Editing a minibinder against a DUF2188 domain-containing protein

A tryptophan lies on a strand of the target, a DUF2188 domain-containing protein from Streptosporangiales, sharing the binding site with a second tryptophan and several loops. A minibinder of 73 residues meets this surface with its second and third helices and nearby loops.

Target sequence: MSFDRHLAEIAREFPHWTIWRSDAGRWWATRHHPISAAQREAGCAMTIDADDPEGLRDQLRDQERRAGEQHSWRAGPAPP

Starting binder sequence: SNPGLDLLRFFLSQLEKHGIDKNLAPVIRSAIKMYEAMPDTPETHEAFLVFAEEMVGVLKKELPDRYEDFINN

This is the structural model for those sequences.
Amino acid sequence: MSFDRHLAEIAREFPHWTIWRSDAGRWWATRHHPISAAQREAGCAMTIDADDPEGLRDQLRDQERRAGEQHSWRAGPAPP
Amino acid sequence: SNPGLDLLRFFLSQLEKHGIDKNLAPVIRSAIKMYEAMPDTPETHEAFLVFAEEMVGVLKKELPDRYEDFINN
């Protein structure tokens, strides 16, 4: 019951991932959409895991940051 | 030939046969459906293979001394 709340909270926070727990009790997340070869080279993975829900959140934030870096390939604002 | 898809279907079959890790089978099923909806290109075949390799890692972590038995029986 309480870990179901943790699953729901993380799933709402990261709606492009399926959050699941294995029979071994590990916390897993799997992306809904494929990653590119460039994203894989940047350290993106389709599936990640952690010992606890806070560890999984930390890994999800890192994965989203890495994926967002691929999105932000435009140079920052050019100096005039 | 799509060896990544073949592997994923085999893993699904073994998970259902052994009745283990009930939450992993739906994840693999959803991934197959996702990749099957993509164009039949070398890039898609590579994506299947990459995901299947990730699933080997998942299974080895979940079944540390039993992976070979899981695969062979």
């Amino acid at each position: 019951m309480s870990f179901d709340r943790h699953l729901a909270e993380i799933a709402r926070e990261f709606p492009h991932w399926t959050i699941w727990r294995s029979d071994a009790g590990r916390w897993w997340a799997t992306r809904h959409h494929p990653i590119s070869a460039a994203q894989r080279e940047a350290g993106c993975a389709m599936t990640i895991d952690a010992d606890d829900p806070e560890g999984l959140r930390d890994q999800l934030r890192d994965q989203e940051r890495r994926a967002g870096e691929q999105h932000s390939w435009r140079a920052g604002p050019a100096p005039p | 030939s799509n060896p990544g898809l073949d592997l994923l279907r085999f893993f699904l079959s073994q998970l259902e046969k052994h009745g283990i890790d009930k939450n992993l089978a739906p994840v693999i099923r959803s991934a197959i459906k996702m990749y099957e909806a993509m164009p039949d290109t070398p890039e898609t075949h590579e994506a299947f293979l990459v995901f299947a390799e990730e699933m080997v890692g998942v299974l080895k972590k979940e079944l540390p001394d039993r992976y070979e038995d899981f695969i062979n029986n």

All structures and binding outcomes here are computed predictions, not measurements. Each round edits the baseline, meaning the best binder so far, and is compared with it.

1. Binder Tyr35, in helix 2, rests against Pro34 in a target loop. How does Y35V compare with the baseline in predicted affinity? Result: It falls far short. Val35 finds no lasting contact, and binder Met34 loses target His33 and Pro34, although binder Phe48 now reaches that proline. Aromatic rings stack well on proline, and valine is probably too short to substitute.

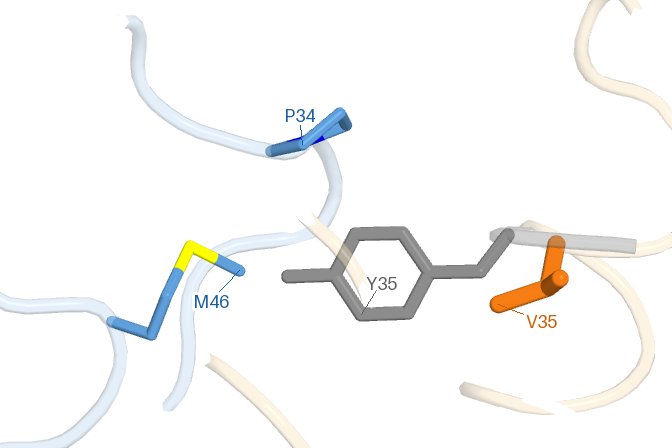
Y35V near target Pro34 and Met46, with the old side chain gray, the new one orange and target residues blue. Dashes in these pictures mark polar contacts in a single prediction; a bond that most other predictions lack is treated as absent in the text.

2. Binder Asn23, in a loop, hydrogen-bonds to the backbone of target Arg21. Binder Lys61, in helix 3, lies against target Arg26 and Trp28 and forms a salt bridge with target Asp49. Does predicted binding rise after N23Y+K61Y? Result: No, it falls steeply. The binder can no longer be placed reliably. Losing the salt bridge or the hydrogen bond could be responsible, but the edits cannot be separated.

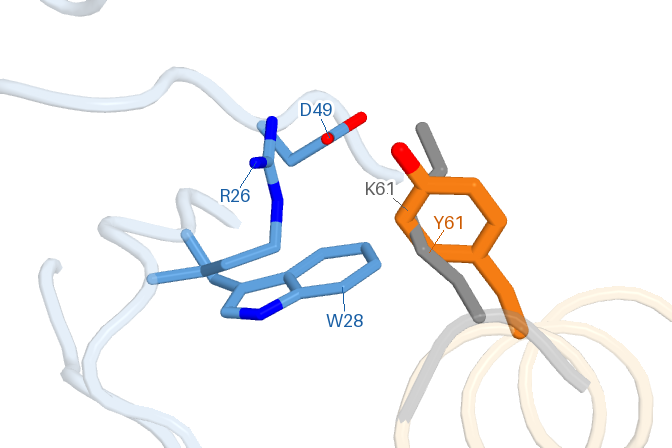
K61Y with target Arg26, Trp28 and Asp49.

3. Binder Glu62, in helix 3, hydrogen-bonds to target Ser22 and Trp28, while binder Asn23 bonds to the target backbone. Does N23W+E62Y make a better binder in the model? Result: No, a much worse one. The docking becomes uncertain, so new contacts cannot be read. Bulky rings may fit poorly where smaller polar groups made hydrogen bonds.

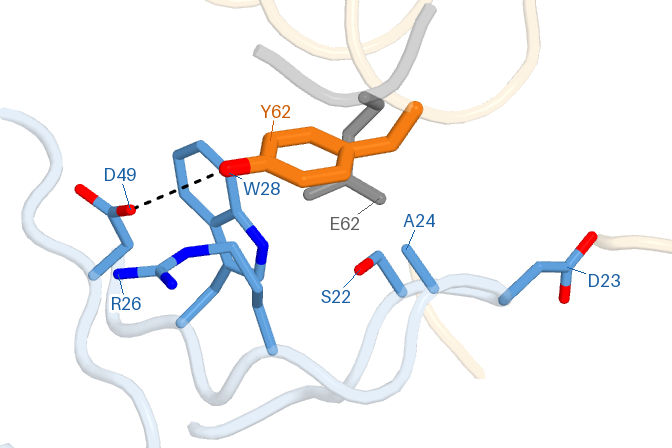
E62Y with target residues including Ser22, Ala24 and Trp28.

4. Binder Lys22, in a loop, only grazes target Asp23. What is the predicted net effect of K22Y? Result: A large loss in binding. Tyr22 settles against target Asp23, while binder Asp21 stops packing there. The ring may crowd its neighbour, and it removes a positive charge that may have eased repulsion between the two aspartates.

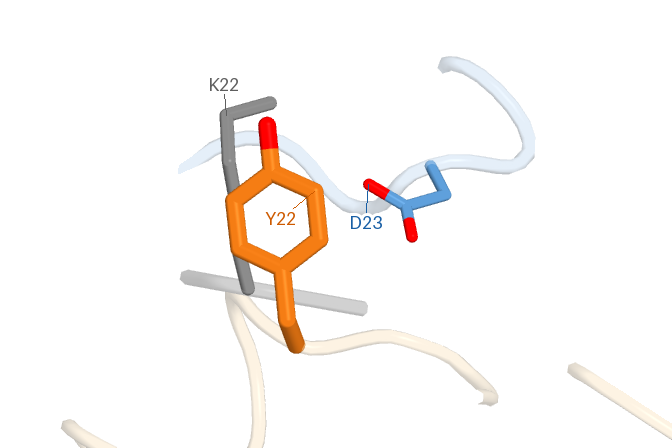
K22Y beside target Asp23.

5. Binder Met34, in helix 2, touches target His32, His33 and Pro34, whereas binder Ala47, in helix 3, has no consistent partner. Is M34K+A47N neutral for predicted binding? Result: No, it is beneficial, and both edits enter the baseline. Lys34 keeps the contact with target His32, and Asn47 reaches target Pro34. Engaging this loop from helix 3 may help, as may a more polar residue at binder position 34, but neither edit is tested alone.

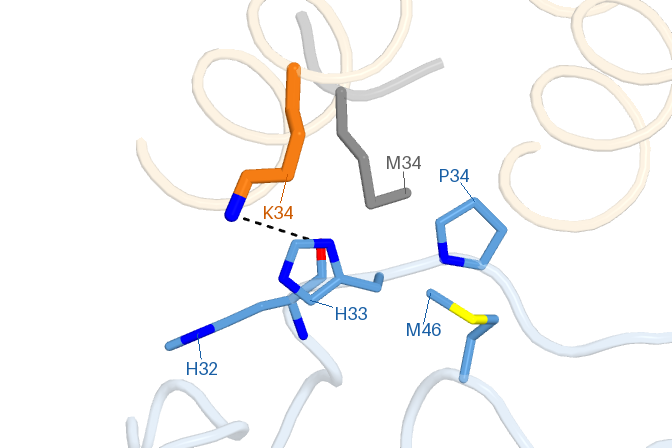
M34K with target His32, His33, Pro34 and Met46.

6. Binder Phe51, in helix 3, sits against target Thr30 and Met46. How does F51E compare with the baseline in modelled affinity? Result: It is far weaker. Glu51 only brushes target Arg40 and Met46, and binder Tyr35 and Asn47 both lose target Pro34. A new salt bridge from binder Glu54 to target Arg40 does not compensate. The likely problem is a charge placed on a patch suited to nonpolar packing.

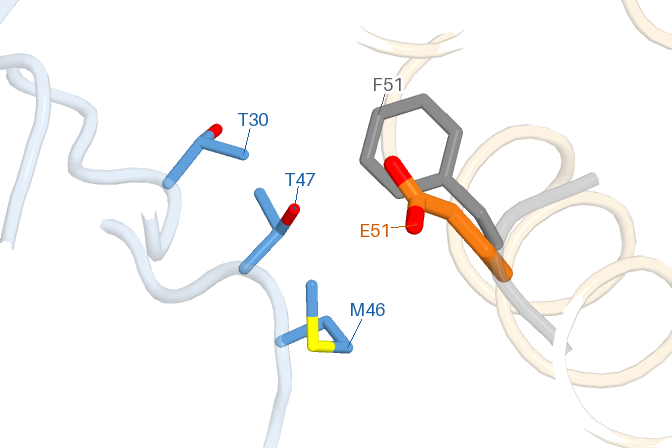
F51E with target Thr30, Met46 and Thr47.

7. Binder Leu24, in helix 2, leans on target Trp20, and binder Val58, in helix 3, on target Trp28. Is binding expected to rise after L24P+V58A? Result: No, it drops sharply. No dependable arrangement of the complex emerges. Proline can distort a helix and alanine covers less of a tryptophan ring, so either edit could do the damage.

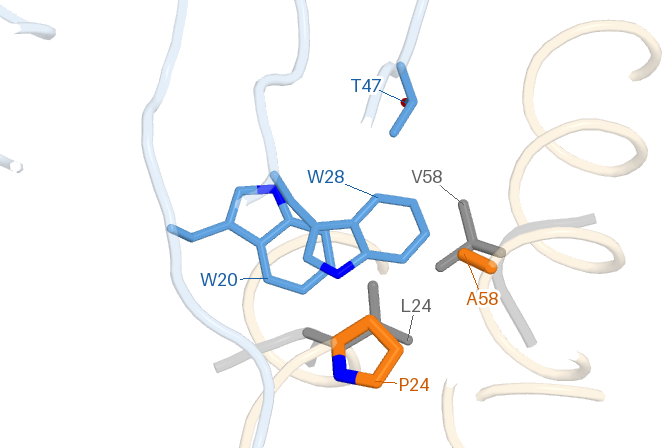
L24P+V58A with target Trp20, Trp28 and Thr47.

8. Binder Asp21, in a loop, touches target Ser22 and makes backbone hydrogen bonds with target Asp23, despite their like charges. Binder Asn23 bonds to the backbone of target Arg21. Does D21N+N23L improve predicted binding? Result: No, it makes it much worse. Asn21 retains the bonds to target Asp23, but Leu23 merely skims target Trp20 and Arg21. Leucine's side chain cannot hydrogen-bond, which makes it the likelier cause, though the pairing leaves this unproven.

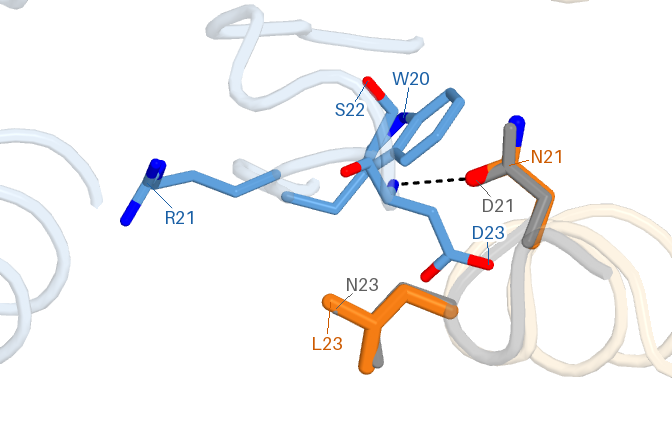
D21N+N23L with target Trp20, Arg21, Ser22 and Asp23.

9. Binder Val58 presents a small nonpolar surface to target Trp28. What net effect does V58Q have on computed binding? Result: A heavy loss. The binder's position becomes uncertain. Since the variant with alanine here also fares badly, the tryptophan plausibly prefers a hydrophobic partner of about valine's size to a longer, polar amide.

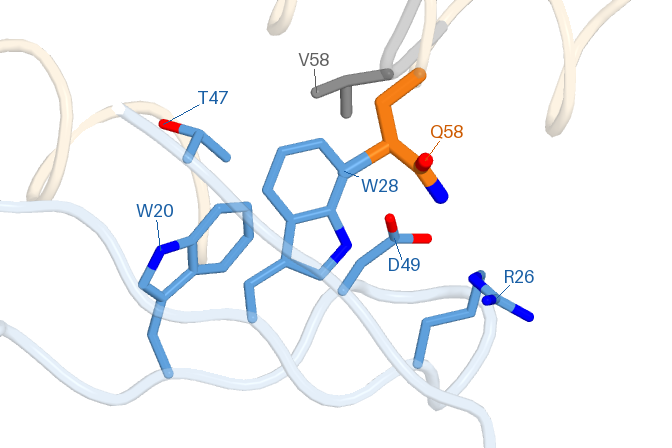
V58Q with target residues including Trp20, Trp28 and Thr47.

10. Binder Val27, in helix 2, nestles against Trp20 and Thr30 on the target's strands. Is V27M neutral in the prediction? Result: No, it is strongly detrimental. Met27 touches the same pair, but binder Lys61 stops packing against target Arg26, and binder Glu62 against target Ser22. The longer side chain may act as a wedge that shifts helix 3.

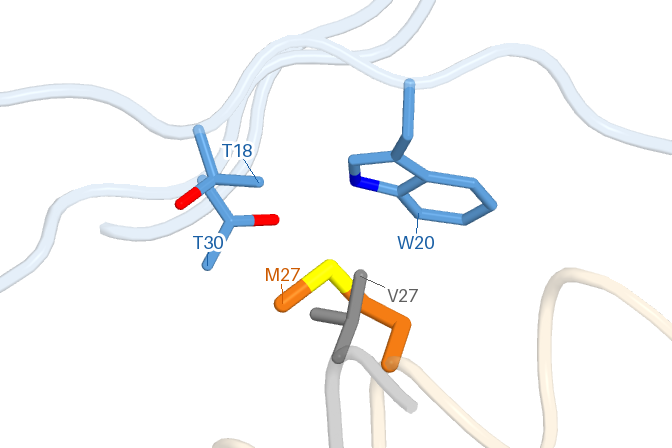
V27M with target Thr18, Trp20 and Thr30.

11. In the baseline, binder Glu62 hydrogen-bonds to target Ser22, Trp28 and the backbone of Ala24. How does E62T compare in predicted affinity? Result: It falls well below the baseline. Thr62 makes only a glancing contact with target Trp28, and the hydrogen bonds disappear. Threonine is polar too, but apparently lacks the reach to replace glutamate.

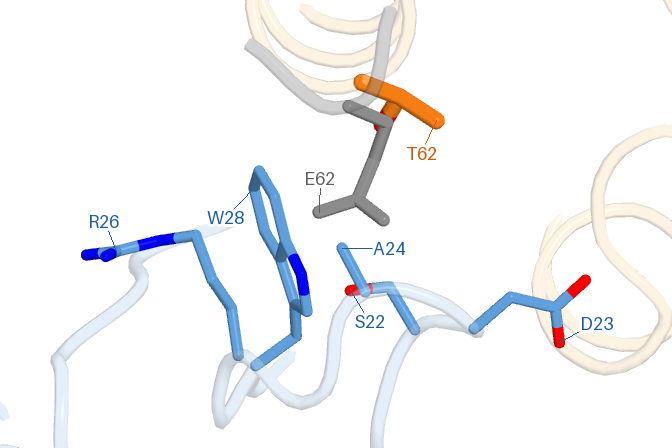
E62T with target residues including Ser22, Ala24 and Trp28.

12. Binder Glu54, in helix 3, touches target Ala45 and Met46 and hydrogen-bonds to the backbone of target Met46 and Thr47. Does predicted binding rise after E54W? Result: Yes, it rises, and the edit is carried forward. Trp54 lies across all three target residues, and binder Val58 gains contact with target Trp20. The broad ring seems to supply enough packing to outweigh the lost hydrogen bonds.

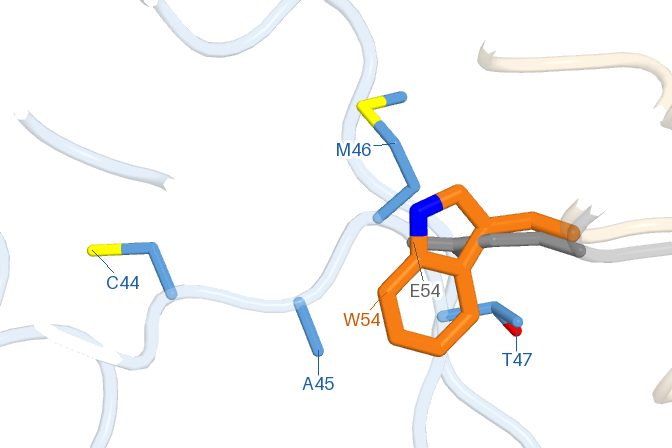
E54W with target Cys44, Ala45, Met46 and Thr47.

13. Binder Asp21 bonds with the like-charged target Asp23, and binder Trp54 covers target Ala45 through Thr47. Does D21A+W54S make a better binder in the model? Result: No, it is about the same, and the baseline stands. Ala21 hardly meets target Asp23, Ser54 hydrogen-bonds to target Thr47, and binder Glu46 gains a salt bridge with target Arg40. New polar contacts and reduced repulsion may offset lost packing, so neither edit is necessarily neutral alone.

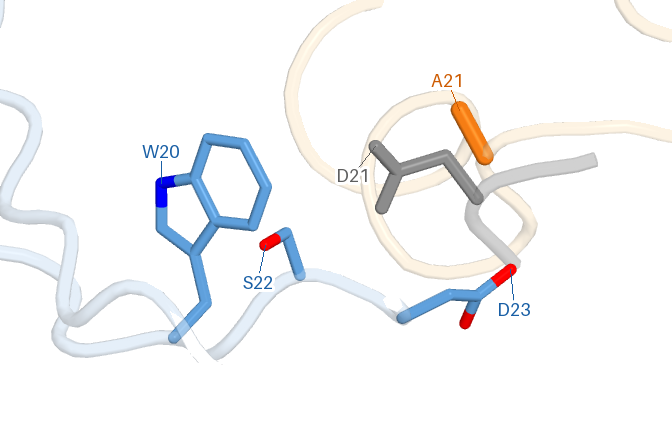
D21A with target Trp20, Ser22 and Asp23.

14. Binder Met55, in helix 3, rests on Thr47 in a target strand. What is the expected net effect of M55N? Result: A large loss in binding. Asn55 has no stable target contact, and a salt bridge gained between binder Glu46 and target Arg40 does not rescue it. The shorter, polar side chain probably leaves a gap in the nonpolar packing.

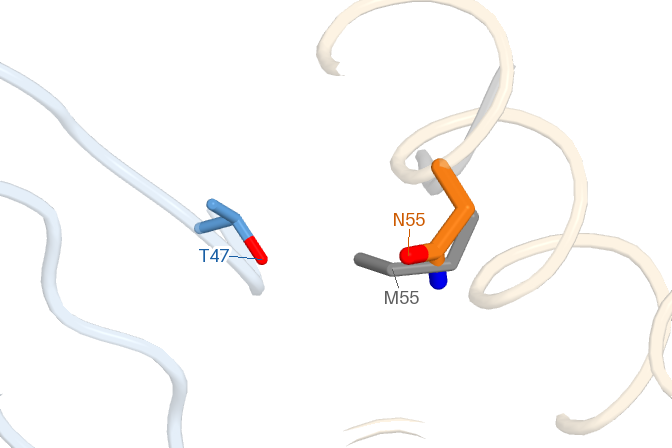
M55N beside target Thr47.

15. Binder Val27 contacts target Trp20 and Thr30, while binder Trp54 spans target Ala45, Met46 and Thr47. Is V27I+W54L neutral for computed binding? Result: No, it is very harmful. The model gives no trustworthy placement, so contacts cannot explain the loss. Isoleucine may crowd the strands, as methionine seemed to, while leucine offers less surface than tryptophan.

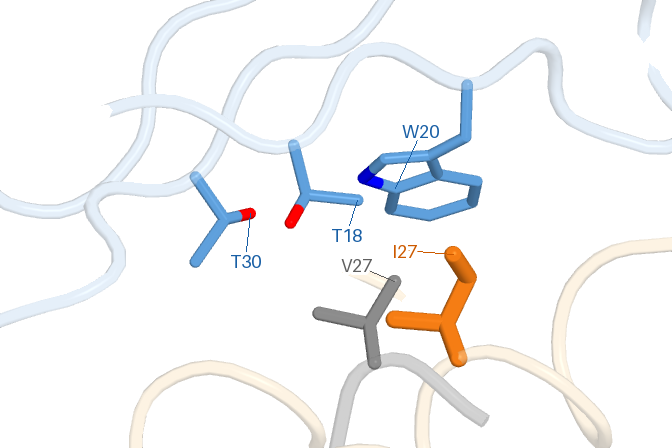
V27I with target Thr18, Trp20 and Thr30.

16. Binder Lys34, in helix 2, lies against target His32. How does K34S compare with the baseline in predicted affinity? Result: It matches closely, and lysine stays. Ser34 has only faint contact with target His32 and His33, while binder Lys61 regains its packing against target Arg26. This suggests that a long side chain beside the histidines contributes little.

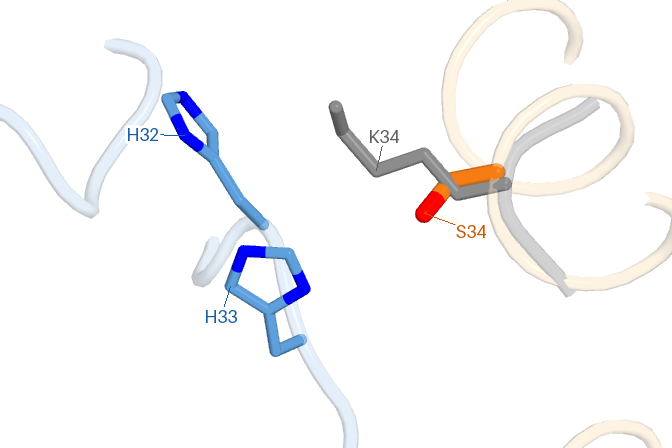
K34S with target His32 and His33.

17. On helix 3, binder Asn47 touches target Pro34, and binder Trp54 covers target Ala45 through Thr47. Does modelled binding rise after N47F+W54L? Result: No, it falls a long way. Phe47 reaches target His33, Pro34 and Met46, but Leu54 keeps only target Met46. Binder Tyr35 and Met38 lose target Pro34, and binder Val27 loses target Thr30. Phenylalanine may displace its neighbours from the proline, although leucine could share the blame.

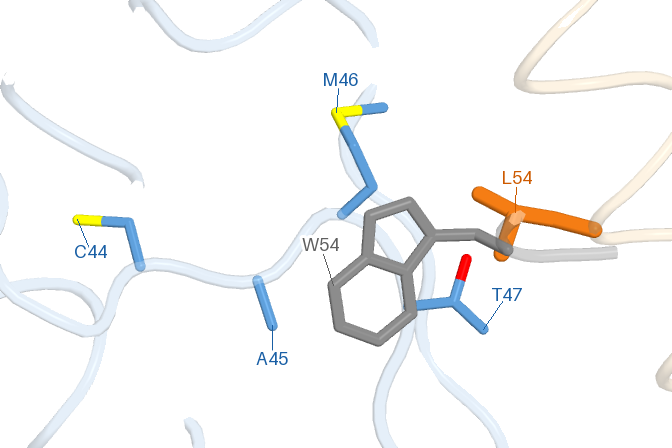
W54L with target Cys44, Ala45, Met46 and Thr47.

18. Binder Asp21 touches target Ser22 and hydrogen-bonds with target Asp23, bringing two negative charges close. Does D21Q make a better binder in the prediction? Result: Yes, it does, and the edit is kept. Gln21 no longer packs against target Ser22 but preserves the backbone hydrogen bonds and packing with target Asp23. Relief of repulsion is the likely reason. Asparagine and alanine also remove the charge, but their accompanying edits may have masked any benefit.

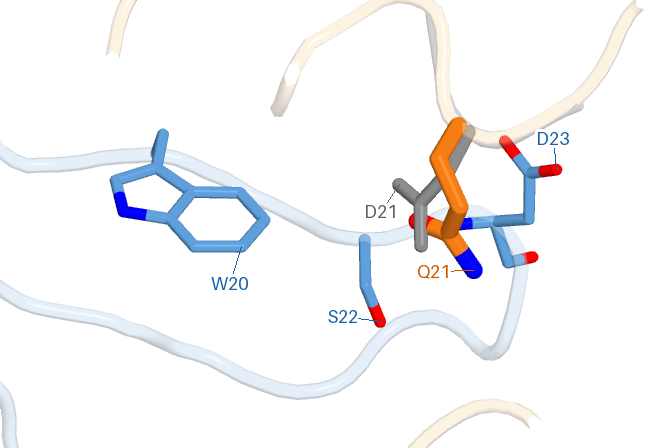
D21Q with target Trp20, Ser22 and Asp23.

The best design overall is D21Q+M34K+A47N+E54W. Its interface is modelled with confidence, and it is predicted to bind far better than the starting design.

Final binder sequence: SNPGLDLLRFFLSQLEKHGIQKNLAPVIRSAIKKYEAMPDTPETHENFLVFAEWMVGVLKKELPDRYEDFINN

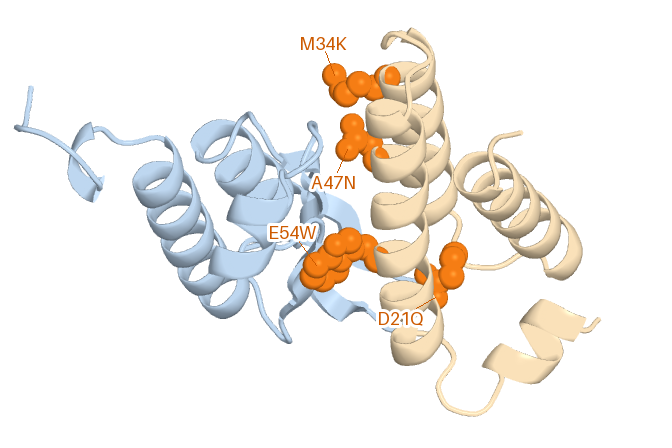
The final complex, with the target pale blue, the binder pale orange and side chains that differ from the start as orange spheres.

For this target, the predictions favor a closely fitted nonpolar centre. Binder Leu24, Val27 and Val58 together cover target Trp20 and Trp28, while binder Phe51 covers target Thr30 and Met46. Binder position 55 does better with methionine than asparagine. At position 54, tryptophan improves on glutamate, serine is tolerated in one pairing, and leucine appears only in losing pairs.

Around that centre, the predictions favor polar side chains with suitable reach and charge: an uncharged Gln21 beside target Asp23, a long hydrogen-bond acceptor such as Glu62 for target Ser22 and Trp28, and lysine over tyrosine at binder position 22. Binder Asn23 and Lys61 also seem worth keeping, though the evidence comes from paired edits. Target Pro34 is best served by the ring of binder Tyr35, with Met38 and Asn47 alongside, while binder position 34 accepts lysine or serine.

The edits to avoid, according to these predictions, are those that put charged or polar groups at binder positions 51, 55 or 58, enlarge Val27, shorten Tyr35 or Glu62, or replace Asn23 with a bulky hydrophobic residue.